Minibinder variants against a VbhA domain protein

The target is a bacterial antitoxin VbhA domain-containing protein, possibly a single domain of it. Its binding site is mostly helical and mixes hydrophobic side chains with polar and charged ones.

Target sequence: MTIEEALKLVRKAVKHSHLDNQPHIDLSVCTADKRIITQEALTFLQAEVVKGNMTEDELKEKLGLA

Starting design, an 88-residue minibinder: MSPKYIRFYVALYLNLIQEMYDYLAGALKKPSAGERPEYLSLYREAERIKDDLSRAAREGRDPDEILERFERFKREFYATFPEIWKPA

Modelled complex:
Amino acid sequence: MTIEEALKLVRKAVKHSHLDNQPHIDLSVCTADKRIITQEALTFLQAEVVKGNMTEDELKEKLGLA
Amino acid sequence: MSPKYIRFYVALYLNLIQEMYDYLAGALKKPSAGERPEYLSLYREAERIKDDLSRAAREGRDPDEILERFERFKREFYATFPEIWKPA
């Protein structure tokens, strides 16, 4: 899995709150197979941050969570 | 590796293995599960990985060997459920 592939998968789960229009990751409406794929992608991206290949701020920006 | 880093790193993988564990629990409830012995073996391995990761997080131990087991488990898991990458 590449960073670009993982970003595409996680972006599908980014939603905006009705109350304040704040973006967040929402897996609650996903089918189990979609949750697994999305959680795999998110785990990959967070591991890249832990390895130092990306900053947490860069990840949030790329996902539209900043 | 610091204990704080280990606990955070392990938490990422606990979320993933929990989803796979729950998927296997659902697969085991289907009538055809008795013809698929790999479902139960994967379920038991997922439980062992969950327990080992949880213990590593509590004790601040390096999870590398557990994560190698997890990578092998994932290859077998996705081979067993190819529909996960190709939803209908």

All structures and binding outcomes here are computed, and none is measured. Each candidate mutates the binder and is compared with the baseline, the best design up to that point.

Candidate 1. Tyr78Ser replaces a helix 3 residue that rests against target Ile36 and hydrogen bonds to Glu40. After this mutation, the binder is predicted to bind more loosely. No reliable pose emerges, but serine is probably too short to make either contact.

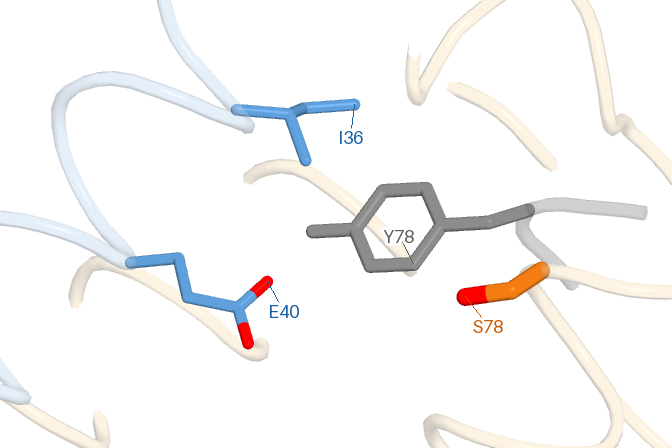
Tyr78Ser near target Ile36 and Glu40, with the old side chain gray, the new one orange and target residues blue. Throughout, dashed lines are the polar contacts of just the one model drawn; only those that persist from model to model count as bonds in the text.

Candidate 2. Tyr5Phe alters a helix 1 contact with target Val50, and Lys74Arg a helix 3 salt bridge to target Glu40. If we introduce both, we can expect looser binding. The binder's placement is uncertain, and the lost hydroxyl cannot be separated from the bulkier charged group as a cause.

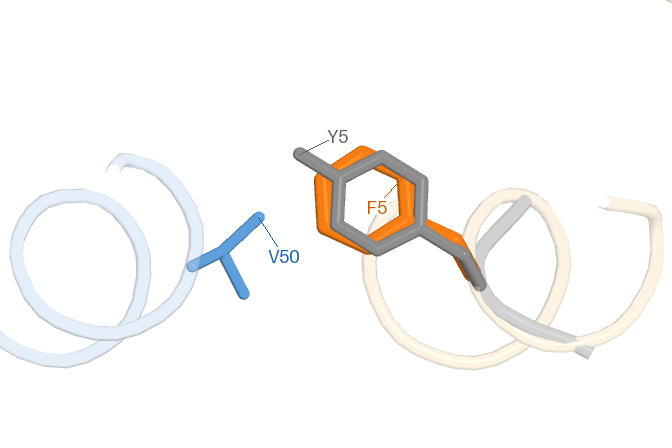
Tyr5Phe beside target Val50, overlaid on the baseline pose.

Candidate 3. The binder is changed by Leu12Ile in helix 1, where leucine touches target Gln46, and Ile84Met in helix 4, where isoleucine meets target Asp33, Ile36 and Ile37. What follows is a predicted impairment of binding, with no dependable pose. Both mutations stay hydrophobic, suggesting that shape matters at one or both positions.

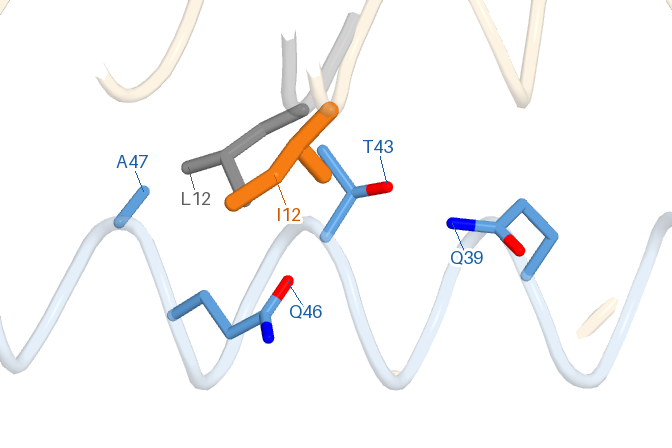
Leu12Ile among target Gln39, Thr43, Gln46 and Ala47, overlaid on the baseline pose.

Candidate 4. Ile84Met now stands alone, at the same contact with target Asp33, Ile36 and Ile37. Predicted affinity worsens, so this mutation is unfavorable even without Leu12Ile. The new contacts are unresolved, but compact, branched isoleucine may fit this patch better than flexible methionine.

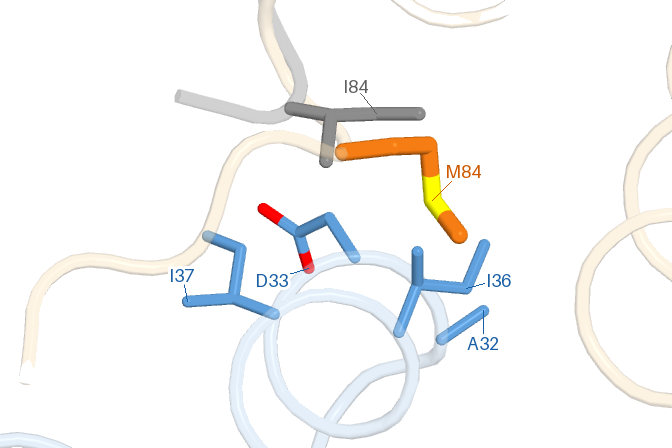
Ile84Met near target Ala32, Asp33, Ile36 and Ile37, overlaid on the baseline pose.

Candidate 5. Asn15Asp and Tyr23Phe change helix 1, where Asn15 touches target Gln39 and Tyr23 lies against target Ala32 and Ile36. Their computed effect on binding is negative, and the pose is uncertain. Either the added negative charge or the missing hydroxyl could be responsible.

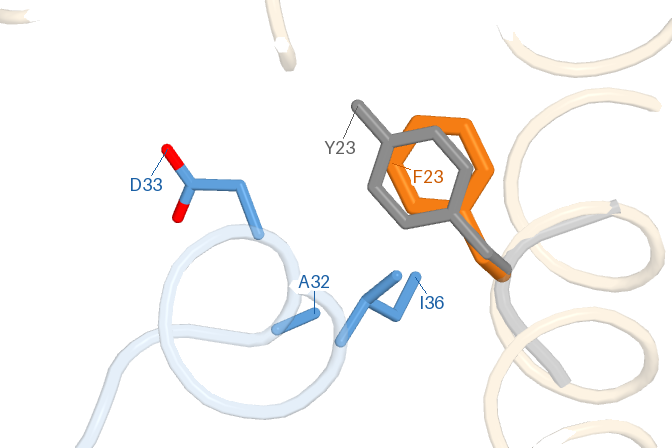
Tyr23Phe near target Ala32, Asp33 and Ile36, overlaid on the baseline pose.

Candidate 6. Leu16Asn replaces a helix 1 residue lying against target Gln39 and Glu40. Compared with the baseline, its modelled binding is worse. The complex is poorly defined, but leucine likely covers the nonpolar stems of those side chains better than polar asparagine can.

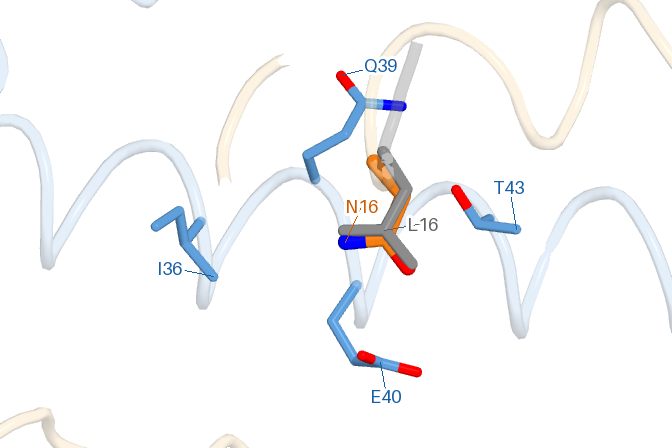
Leu16Asn among target Ile36, Gln39, Glu40 and Thr43, overlaid on the baseline pose.

Candidate 7. Ile6Leu and Phe8Arg both fall in helix 1, where Ile6 has no consistent target contact and Phe8 touches target Val50. After these mutations, the binder is predicted to bind tighter, and both enter the baseline. Arg8 keeps the Val50 contact and adds a salt bridge to target Glu56, while Leu6 still has no regular partner. Binder Leu12 and Leu16 gain packing as Lys74 and Phe77 lose some. The new charge pair is a plausible cause, though neither mutation is tested alone.

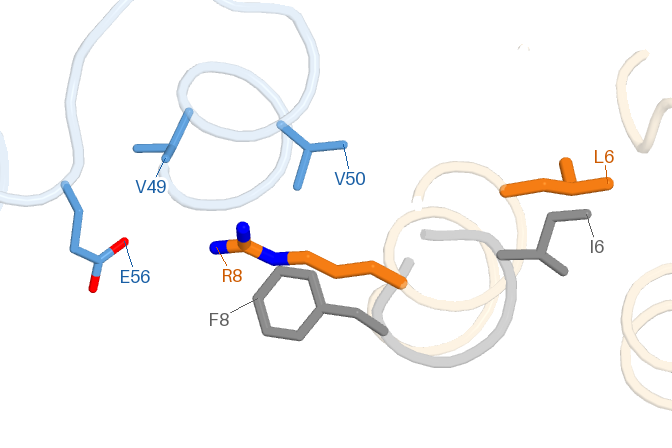
Phe8Arg and Ile6Leu, with target Val49, Val50 and Glu56.

Candidate 8. Glu19Phe replaces a helix 1 residue that forms a salt bridge with target Arg35 and touches Gln39. Ile84Tyr alters the contact with target Asp33, Ile36 and Ile37. If we introduce both, we can expect far looser binding. No trustworthy pose results. Phenylalanine cannot keep the salt bridge and tyrosine may crowd its patch, so either could contribute.

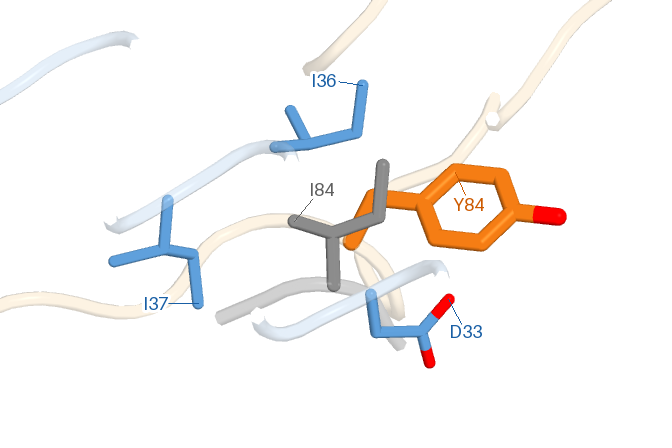
Ile84Tyr near target Asp33, Ile36 and Ile37, overlaid on the baseline pose.

Candidate 9. The binder is changed by Leu16Val, at a leucine now touching target Gln39, Glu40 and Thr43. A large predicted impairment follows, without a settled pose. Since nonpolar valine and polar asparagine both do worse, the position seems to need leucine's reach as well as its hydrophobicity.

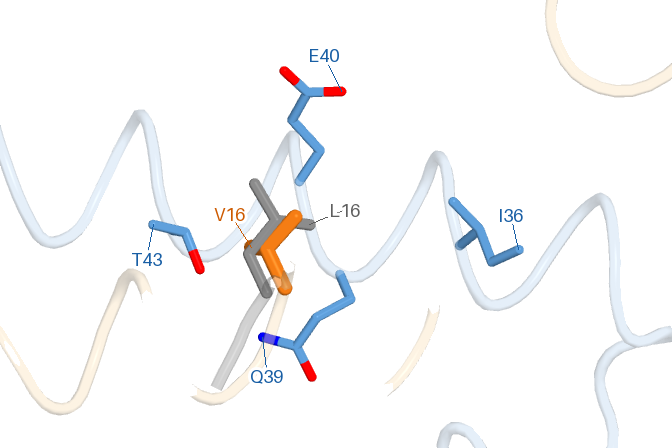
Leu16Val among target Ile36, Gln39, Glu40 and Thr43.

Candidate 10. Lys74Asn removes the charge that pairs with target Glu40. Predicted affinity worsens sharply, and the binder cannot be placed reliably. Loss of the salt bridge is the likely reason. Charge may not be the whole story, as arginine here also fares worse, although only tested alongside Tyr5Phe.

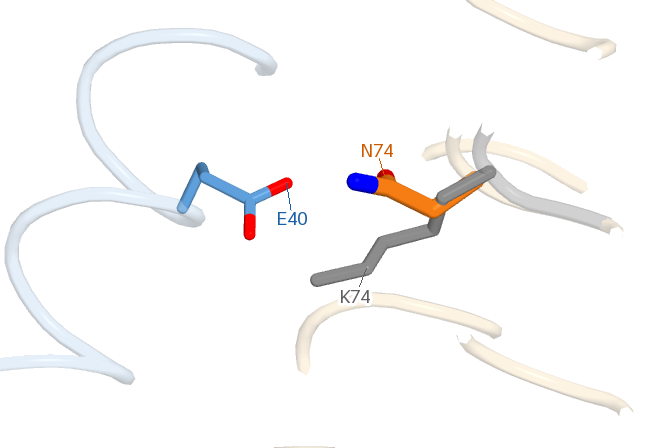
Lys74Asn beside target Glu40, overlaid on the baseline pose.

Candidate 11. Leu12His changes a contact with target Gln46 and Ala47, and Glu83Gln a helix 4 residue that only grazes target Asp33. Against the baseline, modelled binding is far worse, with no clear pose. A polar ring may suit the leucine's place poorly, but a contribution from Glu83Gln cannot be excluded.

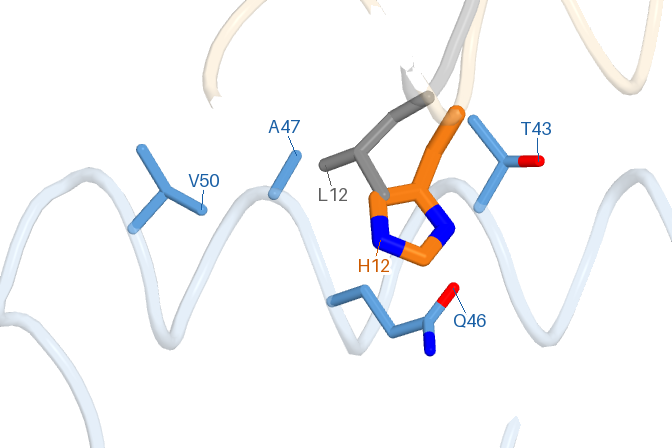
Leu12His among target Thr43, Gln46, Ala47 and Val50, overlaid on the baseline pose.

Candidate 12. Tyr5Ala trims the ring resting on target Val50, and Pro87Asn replaces a helix 4 residue with no lasting target contact. After these mutations, the binder is predicted to bind far tighter, and both are carried forward. Ala5 only brushes Val50, while Asn87 makes a backbone hydrogen bond with target Lys34. Binder Met1 now reaches Val50, and binder Lys74 and Phe77 regain packing against target Glu40 and Ile36, respectively. A smaller residue 5 may let the binder settle better, or removing proline may free its tail.

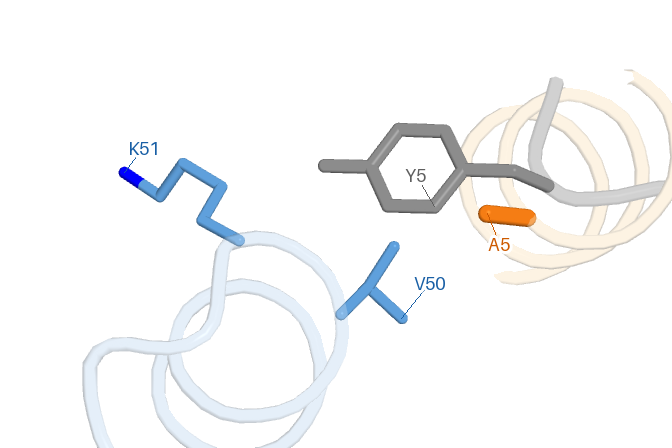
Tyr5Ala near target Val50 and Lys51.

Candidate 13. Tyr9Glu replaces a helix 1 ring covering target Ala47, Val50 and Lys51. Tyr23Phe alters a ring that touches target Ala32, Asp33 and Ile36 and now hydrogen bonds to Asp33. If we introduce both, we can expect much looser binding. Glu9 hardly reaches Val50 and Lys51, while Phe23 keeps its packing but loses the hydrogen bond. The salt bridge from binder Arg8 to target Glu56 also disappears. Lost aromatic coverage and lost polar contacts may both matter.

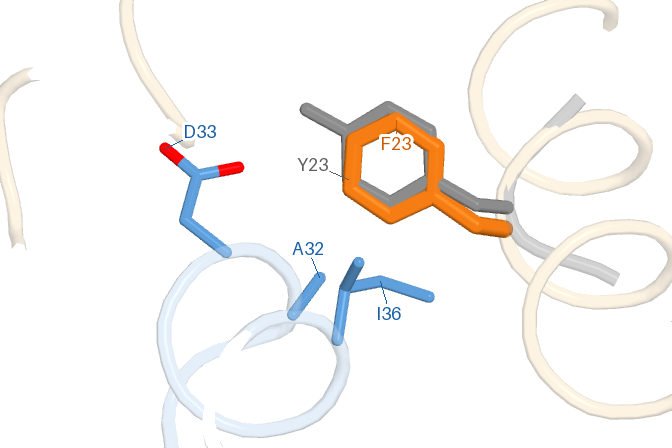
Tyr23Phe near target Ala32, Asp33 and Ile36.

Candidate 14. The binder is changed by Met20Arg, at a helix 1 contact with target Ile36, and again by Tyr23Phe, at the hydrogen bond to target Asp33. What follows is a large predicted impairment. Arg20 hydrogen bonds to the backbone of Ile36 and forms a salt bridge with target Glu40, while Phe23 touches only Ile36. Binder Asn87 also loses its bond to target Lys34. The new polar contacts may not repay the cost of burying a charge, and the missing hydroxyl is again a suspect.

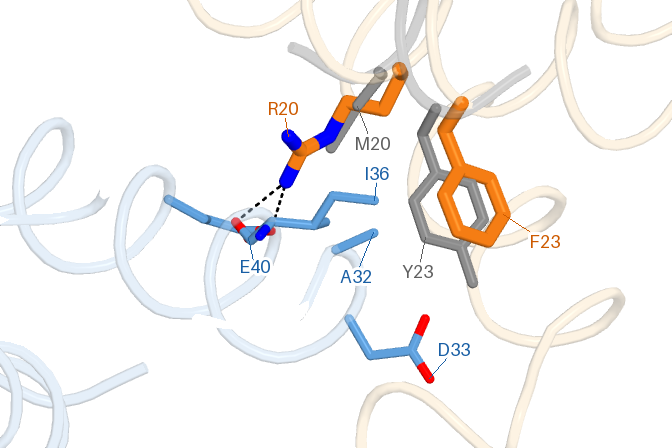
Tyr23Phe and Met20Arg, with target Ala32, Asp33, Ile36 and Glu40.

Candidate 15. Tyr13Gln replaces a helix 1 ring lying against target Thr43. Predicted affinity improves, and the mutation joins the baseline. Gln13 keeps the Thr43 contact. Target Gln46 gains a hydrogen bond with binder Arg8 and a backbone hydrogen bond with binder Ala5, which now sits against target Val50, although binder Arg8, Tyr9 and Leu12 each give up some packing. The slimmer side chain probably lets helix 1 adjust its seating.

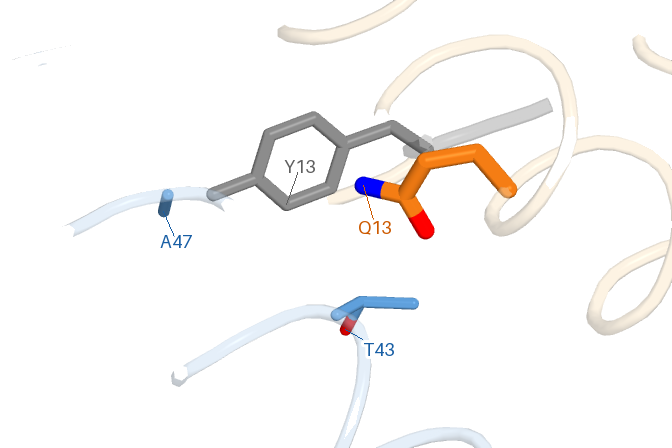
Tyr13Gln near target Thr43 and Ala47.

Candidate 16. Arg8Lys alters the residue bonded to target Gln46 and Glu56, and Tyr9Lys replaces the ring spanning target Thr43, Gln46, Ala47 and Val50. Compared with the baseline, computed binding is far worse. Lys8 keeps the salt bridge but not the hydrogen bond, Lys9 only skims Gln46, and binder Ala5 loses its contacts. Losing the ring and the hydrogen bonds to Gln46 plausibly loosens this end of the interface.

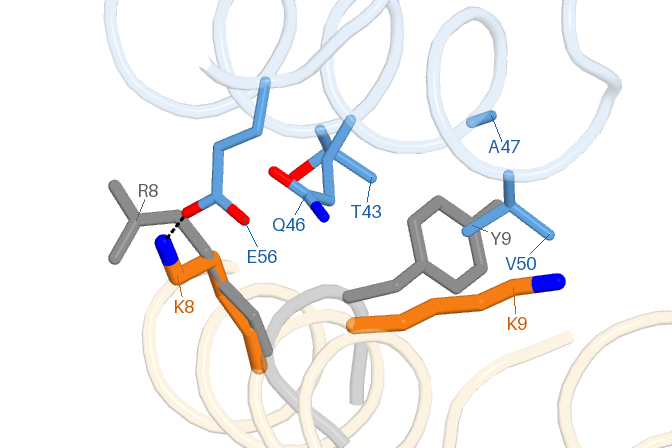
Arg8Lys and Tyr9Lys, with target Thr43, Gln46, Ala47, Val50 and Glu56.

The best design overall is candidate 15, carrying Tyr5Ala, Ile6Leu, Phe8Arg, Tyr13Gln and Pro87Asn. It is predicted to bind far better than the start, with a confidently modelled interface.

Final sequence: MSPKALRRYVALQLNLIQEMYDYLAGALKKPSAGERPEYLSLYREAERIKDDLSRAAREGRDPDEILERFERFKREFYATFPEIWKNA

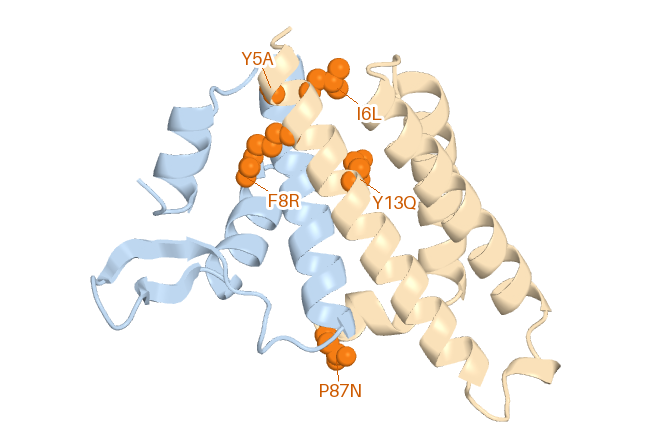
The final complex, with the target pale blue, the binder pale orange and side chains that differ from the start as orange spheres.

Around target Ile36 and Ile37, the predictions favor well-fitted hydrophobic cover from binder Tyr23, Phe77, Tyr78, Ile84 and Trp85. At target Glu40, they favor a positive charge from binder Lys74, a hydrogen bond from Tyr78 and nonpolar packing from Leu16. Single mutations support Leu16, Lys74, Tyr78 and Ile84 most directly, along with glutamine over tyrosine at binder position 13.

Toward target Gln46, Val50 and Glu56, the favored binder has a small residue at 5, arginine at 8, an aromatic ring at 9 and leucine at 12. At the other end, it keeps Glu19 opposite target Arg35 and the Tyr23 hydroxyl opposite target Asp33, and has asparagine at 87. These preferences come from paired mutations and are less certain.

The predictions argue against shortening binder Leu16 or Tyr78, neutralizing Lys74 and reshaping Ile84. More tentatively, they disfavor putting a charge at binder position 9 or 20, even where it forms a new salt bridge.